A tryptophan sits in a loop of our target, a serine aminopeptidase S33 domain-containing protein, just beyond a helical stretch that mixes greasy side chains with positively charged ones. Against this helix and loop lies a three-helix minibinder of 63 residues, and we are going to compare its variants.

Here is the target: MNARGCNRMSQRGSYNDRDDVQQGIADDGIEASDKVRRTEWRVLGTGVNDLFVREWLPAAGKPKAVICLAHGHGEHGERYAHVAKELAADGYATIAYDHYGHGRSQGKRGHMLSMEAAIADLTLMLEQCAKRHAEIPLFLYGHSMGGNIALNCAIRTKPDLAGLVLTSPWLRLAFKPPAVKEWLGRRLATFWPSLPMSTGLKEEDLFRQNGTEASRSRSMKGDPLSHTIITPRAFTEIQDAGEWAIKHVNELHVPLLLLHGTADRVTSYAASKELADGMREGCDWNPWQDGLHELHNDLQGGEAIACIKAWMNDKL

And here is the starting binder: SEDETFFGAPNDPAEMDAYIAFFQEQLADQLEHIADNGGTEGDYDLARLYRRLIRRLKEKLAQ

Co-folded model of the target and the binder:
């Protein structure tokens, strides 16, 4: 057993005070055949701040494909550990970075420098994925805000992807704000772009608890890496890029799997349907009946993950 | 500073009323968050920010 560098190996223990969710105990004492390998590192973001990156690998062997994962607003990549473990069991490597202003990455919480900077950061992550996993297929998976960034990146920069997976992309809000609030938001973005604002987001709108320990572990309550803050610039950049992407989706040249819960009260199901309708071919549109915002955490989260796995396997 | 820039901008009473209503909603959301989750120091700092913004706008509107 070689001494492993801090950045290439799961670290012993410094943030592992959480029970089983940090996998520190599992990493130490597990000889199980389904064990997932985990590494972490940092990458200098586009001209600004360090971005925290983590990877889950199959327990043994070369991965059959790699997924770059872009998380939603106010969360971070660690919230996808259970998704990544399911994917690793099927031979996938998953690389998830924390966006600027999120999780363990630098930046003002809930802020965005620009959509262009967010796309540049994602482009850098795709390059990291390709370098770490040469000559195997690369997928991009974006949820909510990360879905917006992923979609815009795919249309604008045309990366070499085997496919794009979007879950509940934030293209529009699920409700239409009054015109006066839209106008106020624009003025705030002009005169106080970094003002911390409450999203008003409630966990009951994200997913339903089912009473299991797994479901309780999905909660962001007490998670210091999560937040419910957004700035006027972040909000307007995401909203504008959502409208742009809907208008330009016919320029997307990679296969798309698009999942959206029909009961999503956070981001617009109708906008996702409009996106799918605007694509000439190559979109597998999957309305998730009664699904909320975080399909991978909702009551049928296992089925949503299985749907994503089956779709990606078909593209290999 | 961004707050100085913001307070220099709104001069229309209807605009200032709209901002006051908006920050009152933000404050209400934040207080509900604190009640539901047990507030951090940062959560209370944010509520104090909204109270201060509402007060300053009301004072400017009264001038």
């Amino acid at each position: 057993m070689n001494a492993r560098g801090c950045n290439r190996m799961s670290q012993r223990g410094s943030y592992n005070d959480r029970d089983d969710v940090q996998q520190g105990i599992a990493d130490d004492g597990i000889e199980a055949s389904d064990k997932v390998r985990r590494t972490e590192w940092r990458v200098l973001g586009t001209g600004v701040n360090d971005l925290f990156v983590r990877e889950w690998l199959p327990a043994a062997g070369k991965p059959k494909a790699v997924i770059c994962l872009a998380h939603g607003h106010g969360e971070h990549g660690e919230r996808y550990a259970h998704v990544a473990k399911e994917l690793a069991a099927d031979g996938y490597a998953t690389i998830a970075y924390d966006h600027y202003g999120h999780g363990r990455s630098q930046g003002k919480r809930g802020h965005m420098l620009s959509m262009e900077a967010a796309i540049a950061d994602l482009t850098l992550m795709l390059e990291q994925c390709a370098k770490r996993h040469a000559e195997i297929p690369l997928f991009l998976y974006g949820h909510s805000m990360g879905g917006n960034i992923a979609l815009n990146c795919a249309i604008r920069t045309k990366p070499d992807l085997a496919g794009l997976v979007l879950t509940s992309p934030w293209l529009r809000l699920a409700f239409k704000p009054p015109a006066v609030k839209e106008w106020l938001g624009r003025r705030l973005a002009t005169f106080w772009p970094s003002l911390p604002m409450s999203t008003g987001l409630k966990e009951e709108d994200l997913f339903r608890q089912n009473g299991t320990e797994a479901s309780r572990s999905r909660s962001m309550k007490g998670d210091p890496l999560s937040h419910t803050i957004i700035t006027p610039r972040a909000f307007t950049e995401i909203q504008d890029a959502g409208e742009w992407a809907i208008k330009h989706v016919n320029e997307l040249h990679v296969p798309l799997l698009l999942l959206h819960g029909t009961a999503d009260r956070v981001t617009s199901y109708a906008a996702s349907k409009e996106l799918a309708d605007g694509m000439r071919e190559g979109c597998d549109w999957n309305p998730w009946q009664d699904g909320l915002h975080e399909l991978h955490n909702d009551l049928q989260g296992g089925e949503a993950i299985a749907c994503i796995k089956a779709w990606m396997n078909d593209k290999l | 500073s961004e707050d100085e820039t913001f307070f220099g901008a709104p001069n229309d009473p209807a605009e200032m009323d709209a901002y006051i209503a908006f920050f009152q909603e933000q404050l209400a959301d934040q207080l509900e968050h604190i009640a539901d989750n047990g507030g951090t120091e940062g959560d209370y700092d944010l509520a104090r920010l909204y109270r201060r913004l509402i007060r300053r706008l009301k004072e400017k509107l009264a001038q």

Every structure and outcome we discuss is a model's prediction, and none has been tested in an experiment. Each design is built on the current lead, initially the starting binder, and its swaps are carried forward only if it does better.

## Tyr50 in the third helix

Suppose we swap the binder's Tyr50 to Val. Does it become a poorer binder? No, it is predicted to be about as good as before.

The tyrosine hydrogen bonds to the target's backbone at Pro196 and Ser198, while the short valine makes no lasting contact. Elsewhere, binder Phe23 gains packing against target Leu188, and binder Leu53 against target Leu195, which may offset the loss.

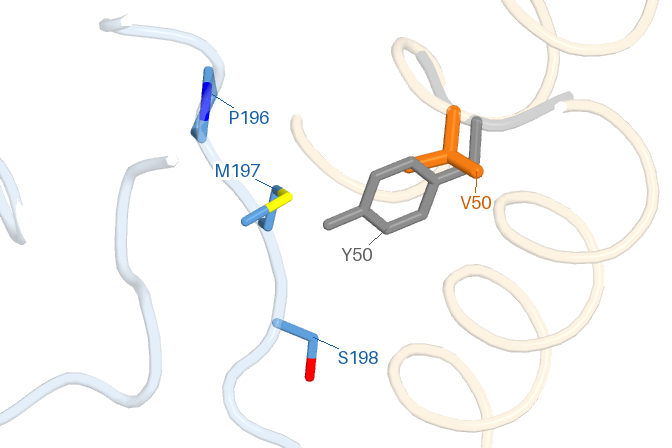
Tyr50 to Val near target Pro196, Met197 and Ser198, with the old side chain gray, the new one orange and target residues blue. In every panel, a dashed line is a polar contact in that particular model; the text goes by what most predictions agree on, which may be fewer bonds.

## Ala18 and Phe23

If we build a design with Ala18 to Met and Phe23 to Arg, does it beat the current lead? Probably not; its predicted binding falls far short.

In the lead, the alanine rests on target Leu184 and the phenylalanine on target Leu195. The variant cannot be placed reliably, so its contacts are unknown. A charge among leucines could be costly, as could crowding by methionine, but we cannot separate the two.

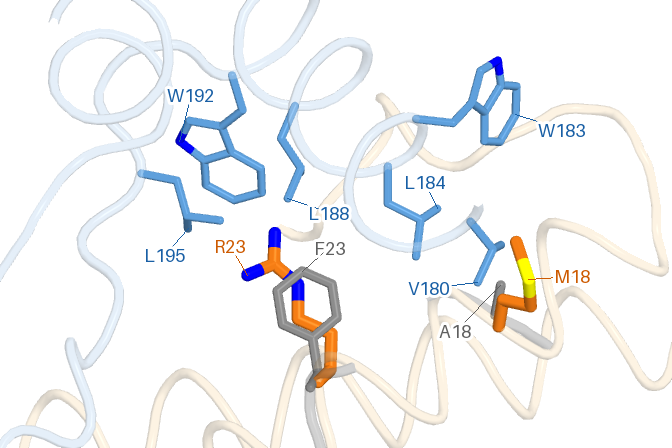
Ala18 to Met and Phe23 to Arg, overlaid on the earlier pose, near target Leu184, Leu188 and Leu195.

## The charge on Glu15

Weaker or stronger: the binder with Glu15 to Lys? Much weaker, the prediction says.

Both side chains lie against target Trp183, but only glutamate forms a salt bridge with target Arg187. Replacing that partner with a positive charge is the likely problem. Farther off, binder Glu2 loses its hold on target Trp192 and Ser194, and new packing by binder Phe7 and Tyr19 apparently cannot compensate.

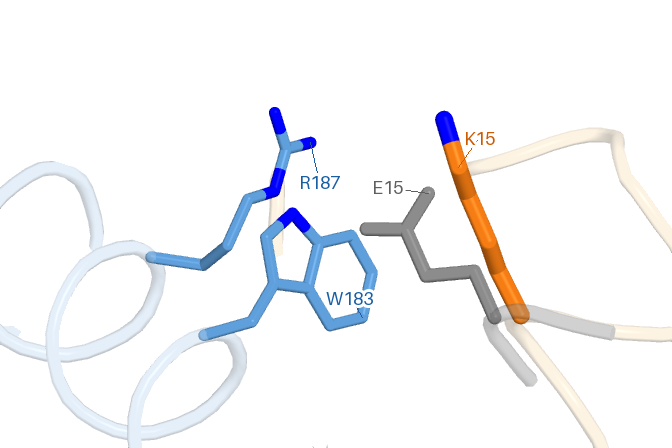
Glu15 to Lys beside target Trp183 and Arg187.

## The charge on Glu32

Now suppose we swap Glu32 to Arg. Does binding suffer? No, it is expected to stay about the same.

The glutamate pairs with target Lys202, whereas arginine finds no steady partner. So salt bridges need not be equally valuable. Perhaps this one is exposed enough that water readily replaces it.

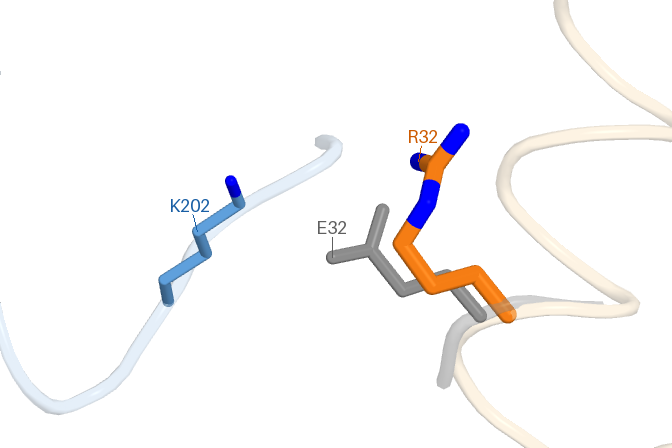
Glu32 to Arg near target Lys202.

## Tyr19 in the second helix

Would a design with Tyr19 to Arg outdo the current lead? Probably not; it is modelled as binding far more weakly.

Tyrosine covers target Leu184 and Leu188. Arginine keeps only Leu184 and brings its charge close to target Arg187, so lost packing and repulsion are both plausible causes. The binder's first helix also gives up contacts with target Phe191, Pro193 and Ser194.

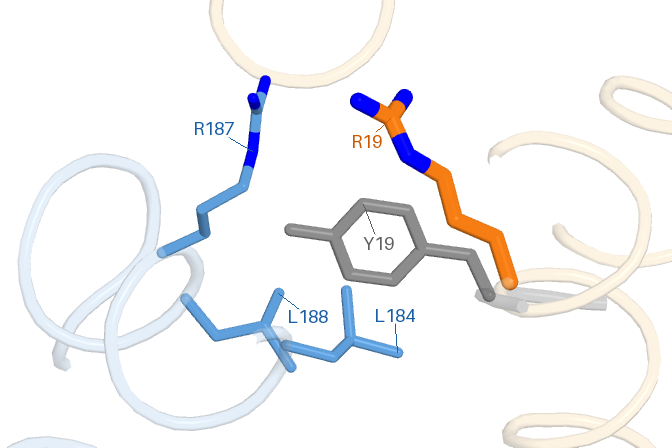
Tyr19 to Arg among target Leu184, Arg187 and Leu188.

## Phe6 and His33

Weaker or stronger: the binder with Phe6 to Val and His33 to Tyr? Weaker, by prediction.

The phenylalanine nestles among target Leu188, Phe191 and Trp192, and valine holds none of them. Neighboring contacts shift, with binder Glu4 and Phe7 meeting target Trp192 as binder Glu2 leaves it. The new tyrosine leans on target Thr228, which histidine only grazes. Losing the Phe6 ring seems the likelier cause, though neither swap is tried alone.

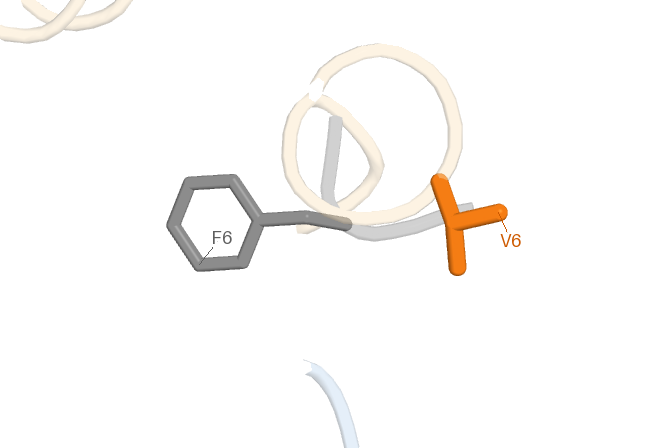
Phe6 to Val, with the old binder overlaid on the new pose and no target residue near enough to draw.

## Asp3 and Leu46

Suppose Asp3 to Ser and Leu46 to Arg are both present. Is this a poorer binder? No, its computed binding is about level with the lead's.

Serine still touches target Trp192. Arginine keeps leucine's contact with target Pro196 and reaches Ile229, presumably because its long hydrocarbon stem can stand in for leucine. Binder Gln26 gains contact with target Met197, while binder Tyr50 loses its bond to the backbone of target Ser198.

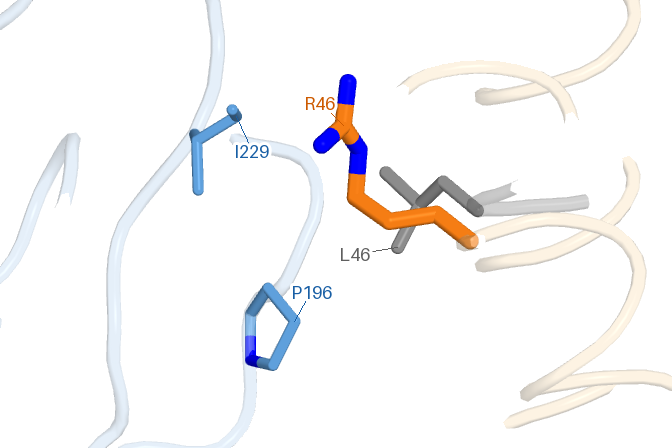
Leu46 to Arg beside target Pro196 and Ile229.

## An amide at position 32

Does Glu32 to Gln give us a design that beats the current lead? Probably not; the two are predicted to be even.

Glutamine keeps glutamate's shape without its charge, and the salt bridge to target Lys202 disappears with nothing in its place. Negative, positive and neutral side chains all fare alike here, suggesting that the bridge adds little.

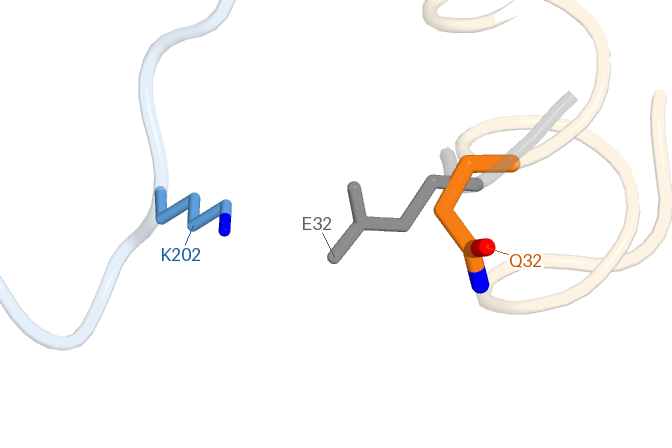
Glu32 to Gln near target Lys202.

## Methionine at position 46

Weaker or stronger: the binder with Leu46 to Met? Neither, as modelled.

Leucine sits against target Pro196, and the more flexible methionine extends to Met197 and Ile229 as well. Touching more of the target evidently does not guarantee an advantage.

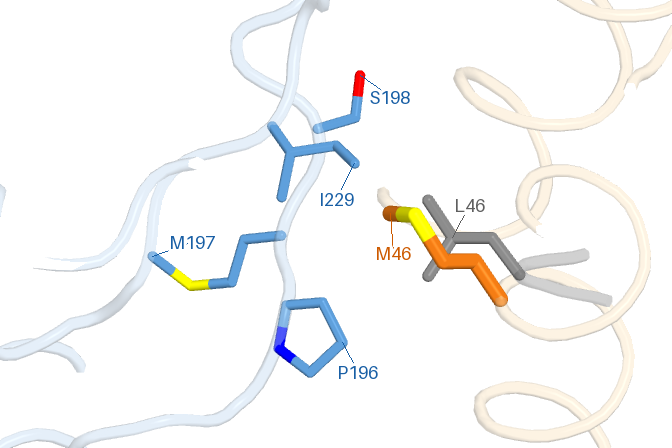
Leu46 to Met with target Pro196, Met197, Ser198 and Ile229.

## A ring at position 49

Suppose we swap Leu49 to Phe. Do we get a poorer binder? No, the prediction is for about the same strength.

The ring keeps leucine's contact with target Pro196 and adds Trp192 and Leu195, suitably hydrophobic company. However, binder Glu2 loses its hydrogen bond to the backbone of target Ser194, and the changes may cancel.

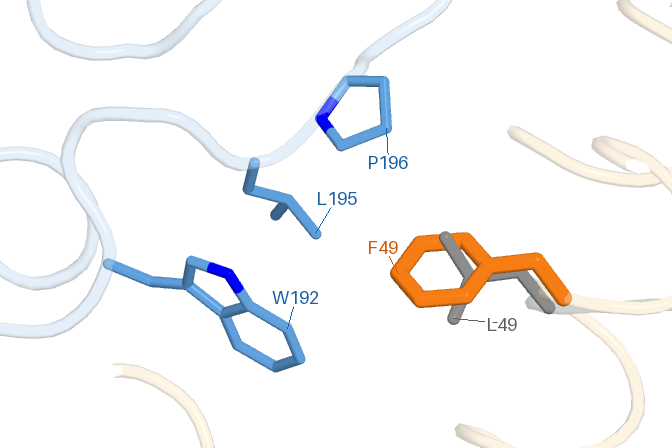
Leu49 to Phe against target Trp192, Leu195 and Pro196.

## Glu2 and Asp3

Assuming we combine Glu2 to His with Asp3 to Asn, does the design beat the current lead? Probably not; we expect it to fall short.

Both new residues touch target Trp192, but histidine lacks glutamate's packing against target Pro193 and its hydrogen bonds to Ser194. Binder Thr5, Leu49 and Tyr50 lose contacts too. The missing bonds may explain the result, although this pair of swaps also removes negative charge, and we cannot apportion the blame.

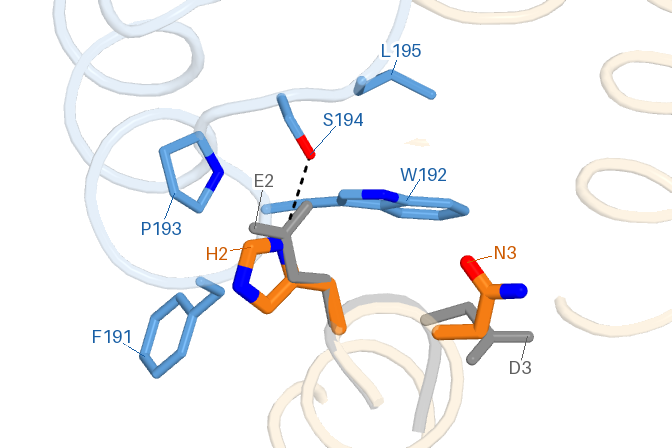
Glu2 to His and Asp3 to Asn along the target's loop from Phe191 to Leu195.

## Side-chain length at position 3

Weaker or stronger: the binder with Asp3 to Glu? Stronger, by prediction, and this design becomes the current lead.

The swap keeps the charge and adds one methylene group. Either residue lies against target Trp192, so the contacts do not explain the gain. The longer chain might simply fit the broad ring more comfortably.

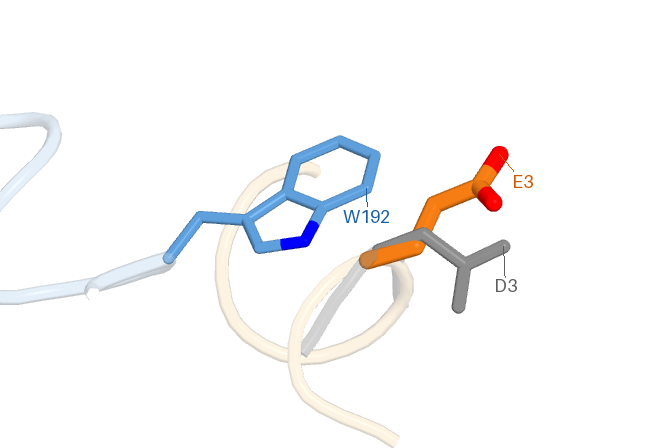
Asp3 to Glu beside target Trp192.

## Pro10 in the binder's loop

With Glu3 in place, suppose we add Pro10 to Val. Is the binder poorer for it? No, it is predicted to bind better, and it takes over as the current lead.

Valine, like proline, only brushes target Arg187. But the backbone of binder Ala9 now hydrogen bonds to that arginine, and binder Tyr19 bonds to the backbone of target Leu184, while binder Phe6 slips off target Phe191. Proline restricts a backbone, so replacing it may let the neighbors settle into these bonds.

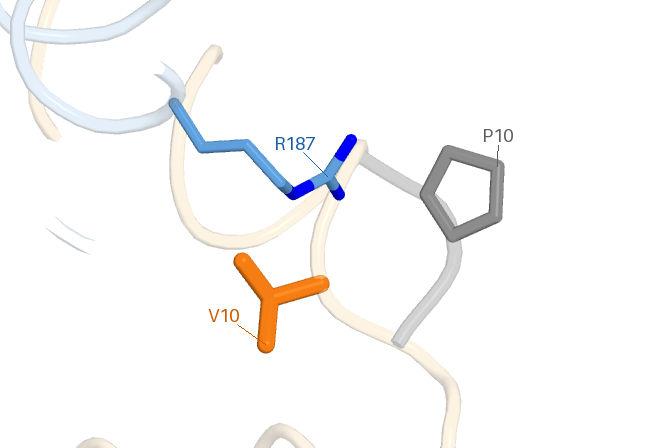
Pro10 to Val near target Arg187, with the old binder overlaid on the new pose.

## The hydroxyl of Tyr19

Would Tyr19 to Phe improve on the current lead? Probably not; their computed binding is about even, so tyrosine stays.

Without the hydroxyl, the hydrogen bond to the backbone of target Leu184 is gone. The ring still covers target Leu184 and Leu188 and now also meets Arg187, which suggests that aromatic packing matters more here than the bond.

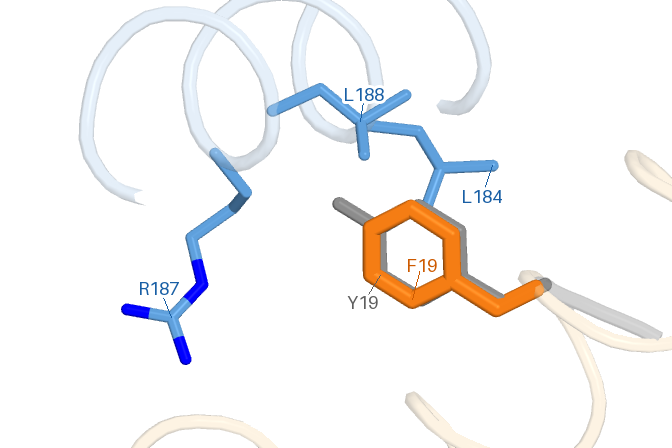
Tyr19 to Phe among target Leu184, Arg187 and Leu188.

## Phe22 and Asp29

Weaker or stronger: the binder with Phe22 to Leu and Asp29 to Ile? Stronger, as modelled, and both swaps pass into the current lead.

Phenylalanine presses on target Leu188 and Met197, whereas leucine only skims them and Leu184. Position 29 scarcely reaches target Ser198 and Gly200 either way. What appears instead is hydrogen bonding from binder Gln30 and Tyr50 to target Ser198. The helices may seat themselves better, but neither swap can take the credit alone.

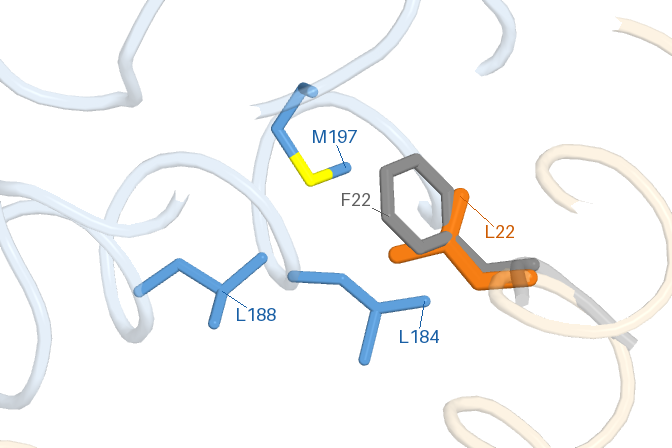
Phe22 to Leu near target Leu184, Leu188 and Met197.

## Tyr19 and Ile29

Suppose we pair Tyr19 to Arg with Ile29 to Asn. Does this make a poorer binder? Yes, a far poorer one, according to the prediction.

Arginine here preserves tyrosine's packing on target Leu184 and Leu188 and its backbone bond, yet again sits near target Arg187. Asparagine contacts target Gly200, and the newly gained bonds to target Ser198 vanish. Both Arg19 designs fare badly, which points to repulsion, though asparagine may contribute.

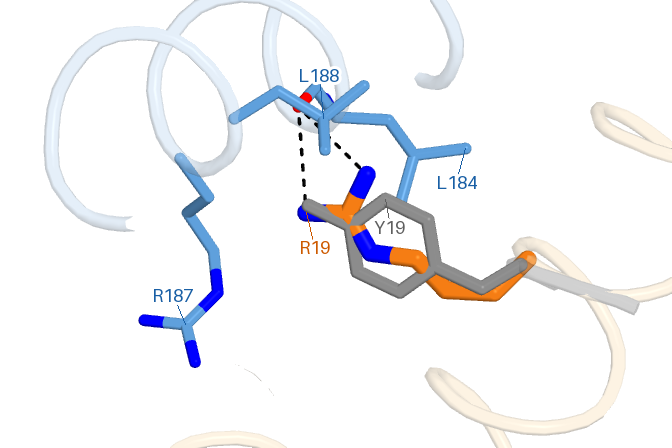
Tyr19 to Arg beside target Leu184, Arg187 and Leu188.

## What the target wants

The best design carries Asp3 to Glu, Pro10 to Val, Phe22 to Leu and Asp29 to Ile. It is predicted to bind far better than the start, with a confidently modelled interface.

Its sequence is: SEEETFFGAVNDPAEMDAYIALFQEQLAIQLEHIADNGGTEGDYDLARLYRRLIRRLKEKLAQ

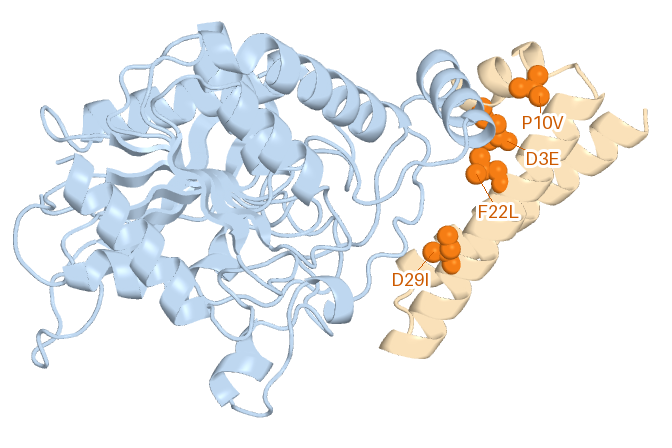
The whole final complex, with the target pale blue, the binder pale orange and side chains that differ from the start as orange spheres.

Along the target's helix, the predictions favor an acid at binder position 15 to pair with target Arg187, and an aromatic ring at 19 to cover target Leu184 and Leu188. A positive charge at either position is the clearest thing to avoid. In the binder's nearby loop, they prefer valine to proline at 10.

Around target Trp192, they favor glutamate at binder position 3. Less certainly, since the evidence comes from paired swaps, they favor keeping binder Glu2 for its hydrogen bonds, Phe6 and Phe23 for hydrophobic packing, and a small Ala18. Binder Leu22 and Ile29 are favored together, possibly because they help other residues reach target Ser198.

Binder positions 32, 46, 49 and 50 tolerate the swaps tried, and extra contacts at 46 and 49 bring no predicted gain. The priority, as modelled, is to cover the hydrophobic surface from target Leu184 to Leu195 while giving its Arg187 an opposite charge.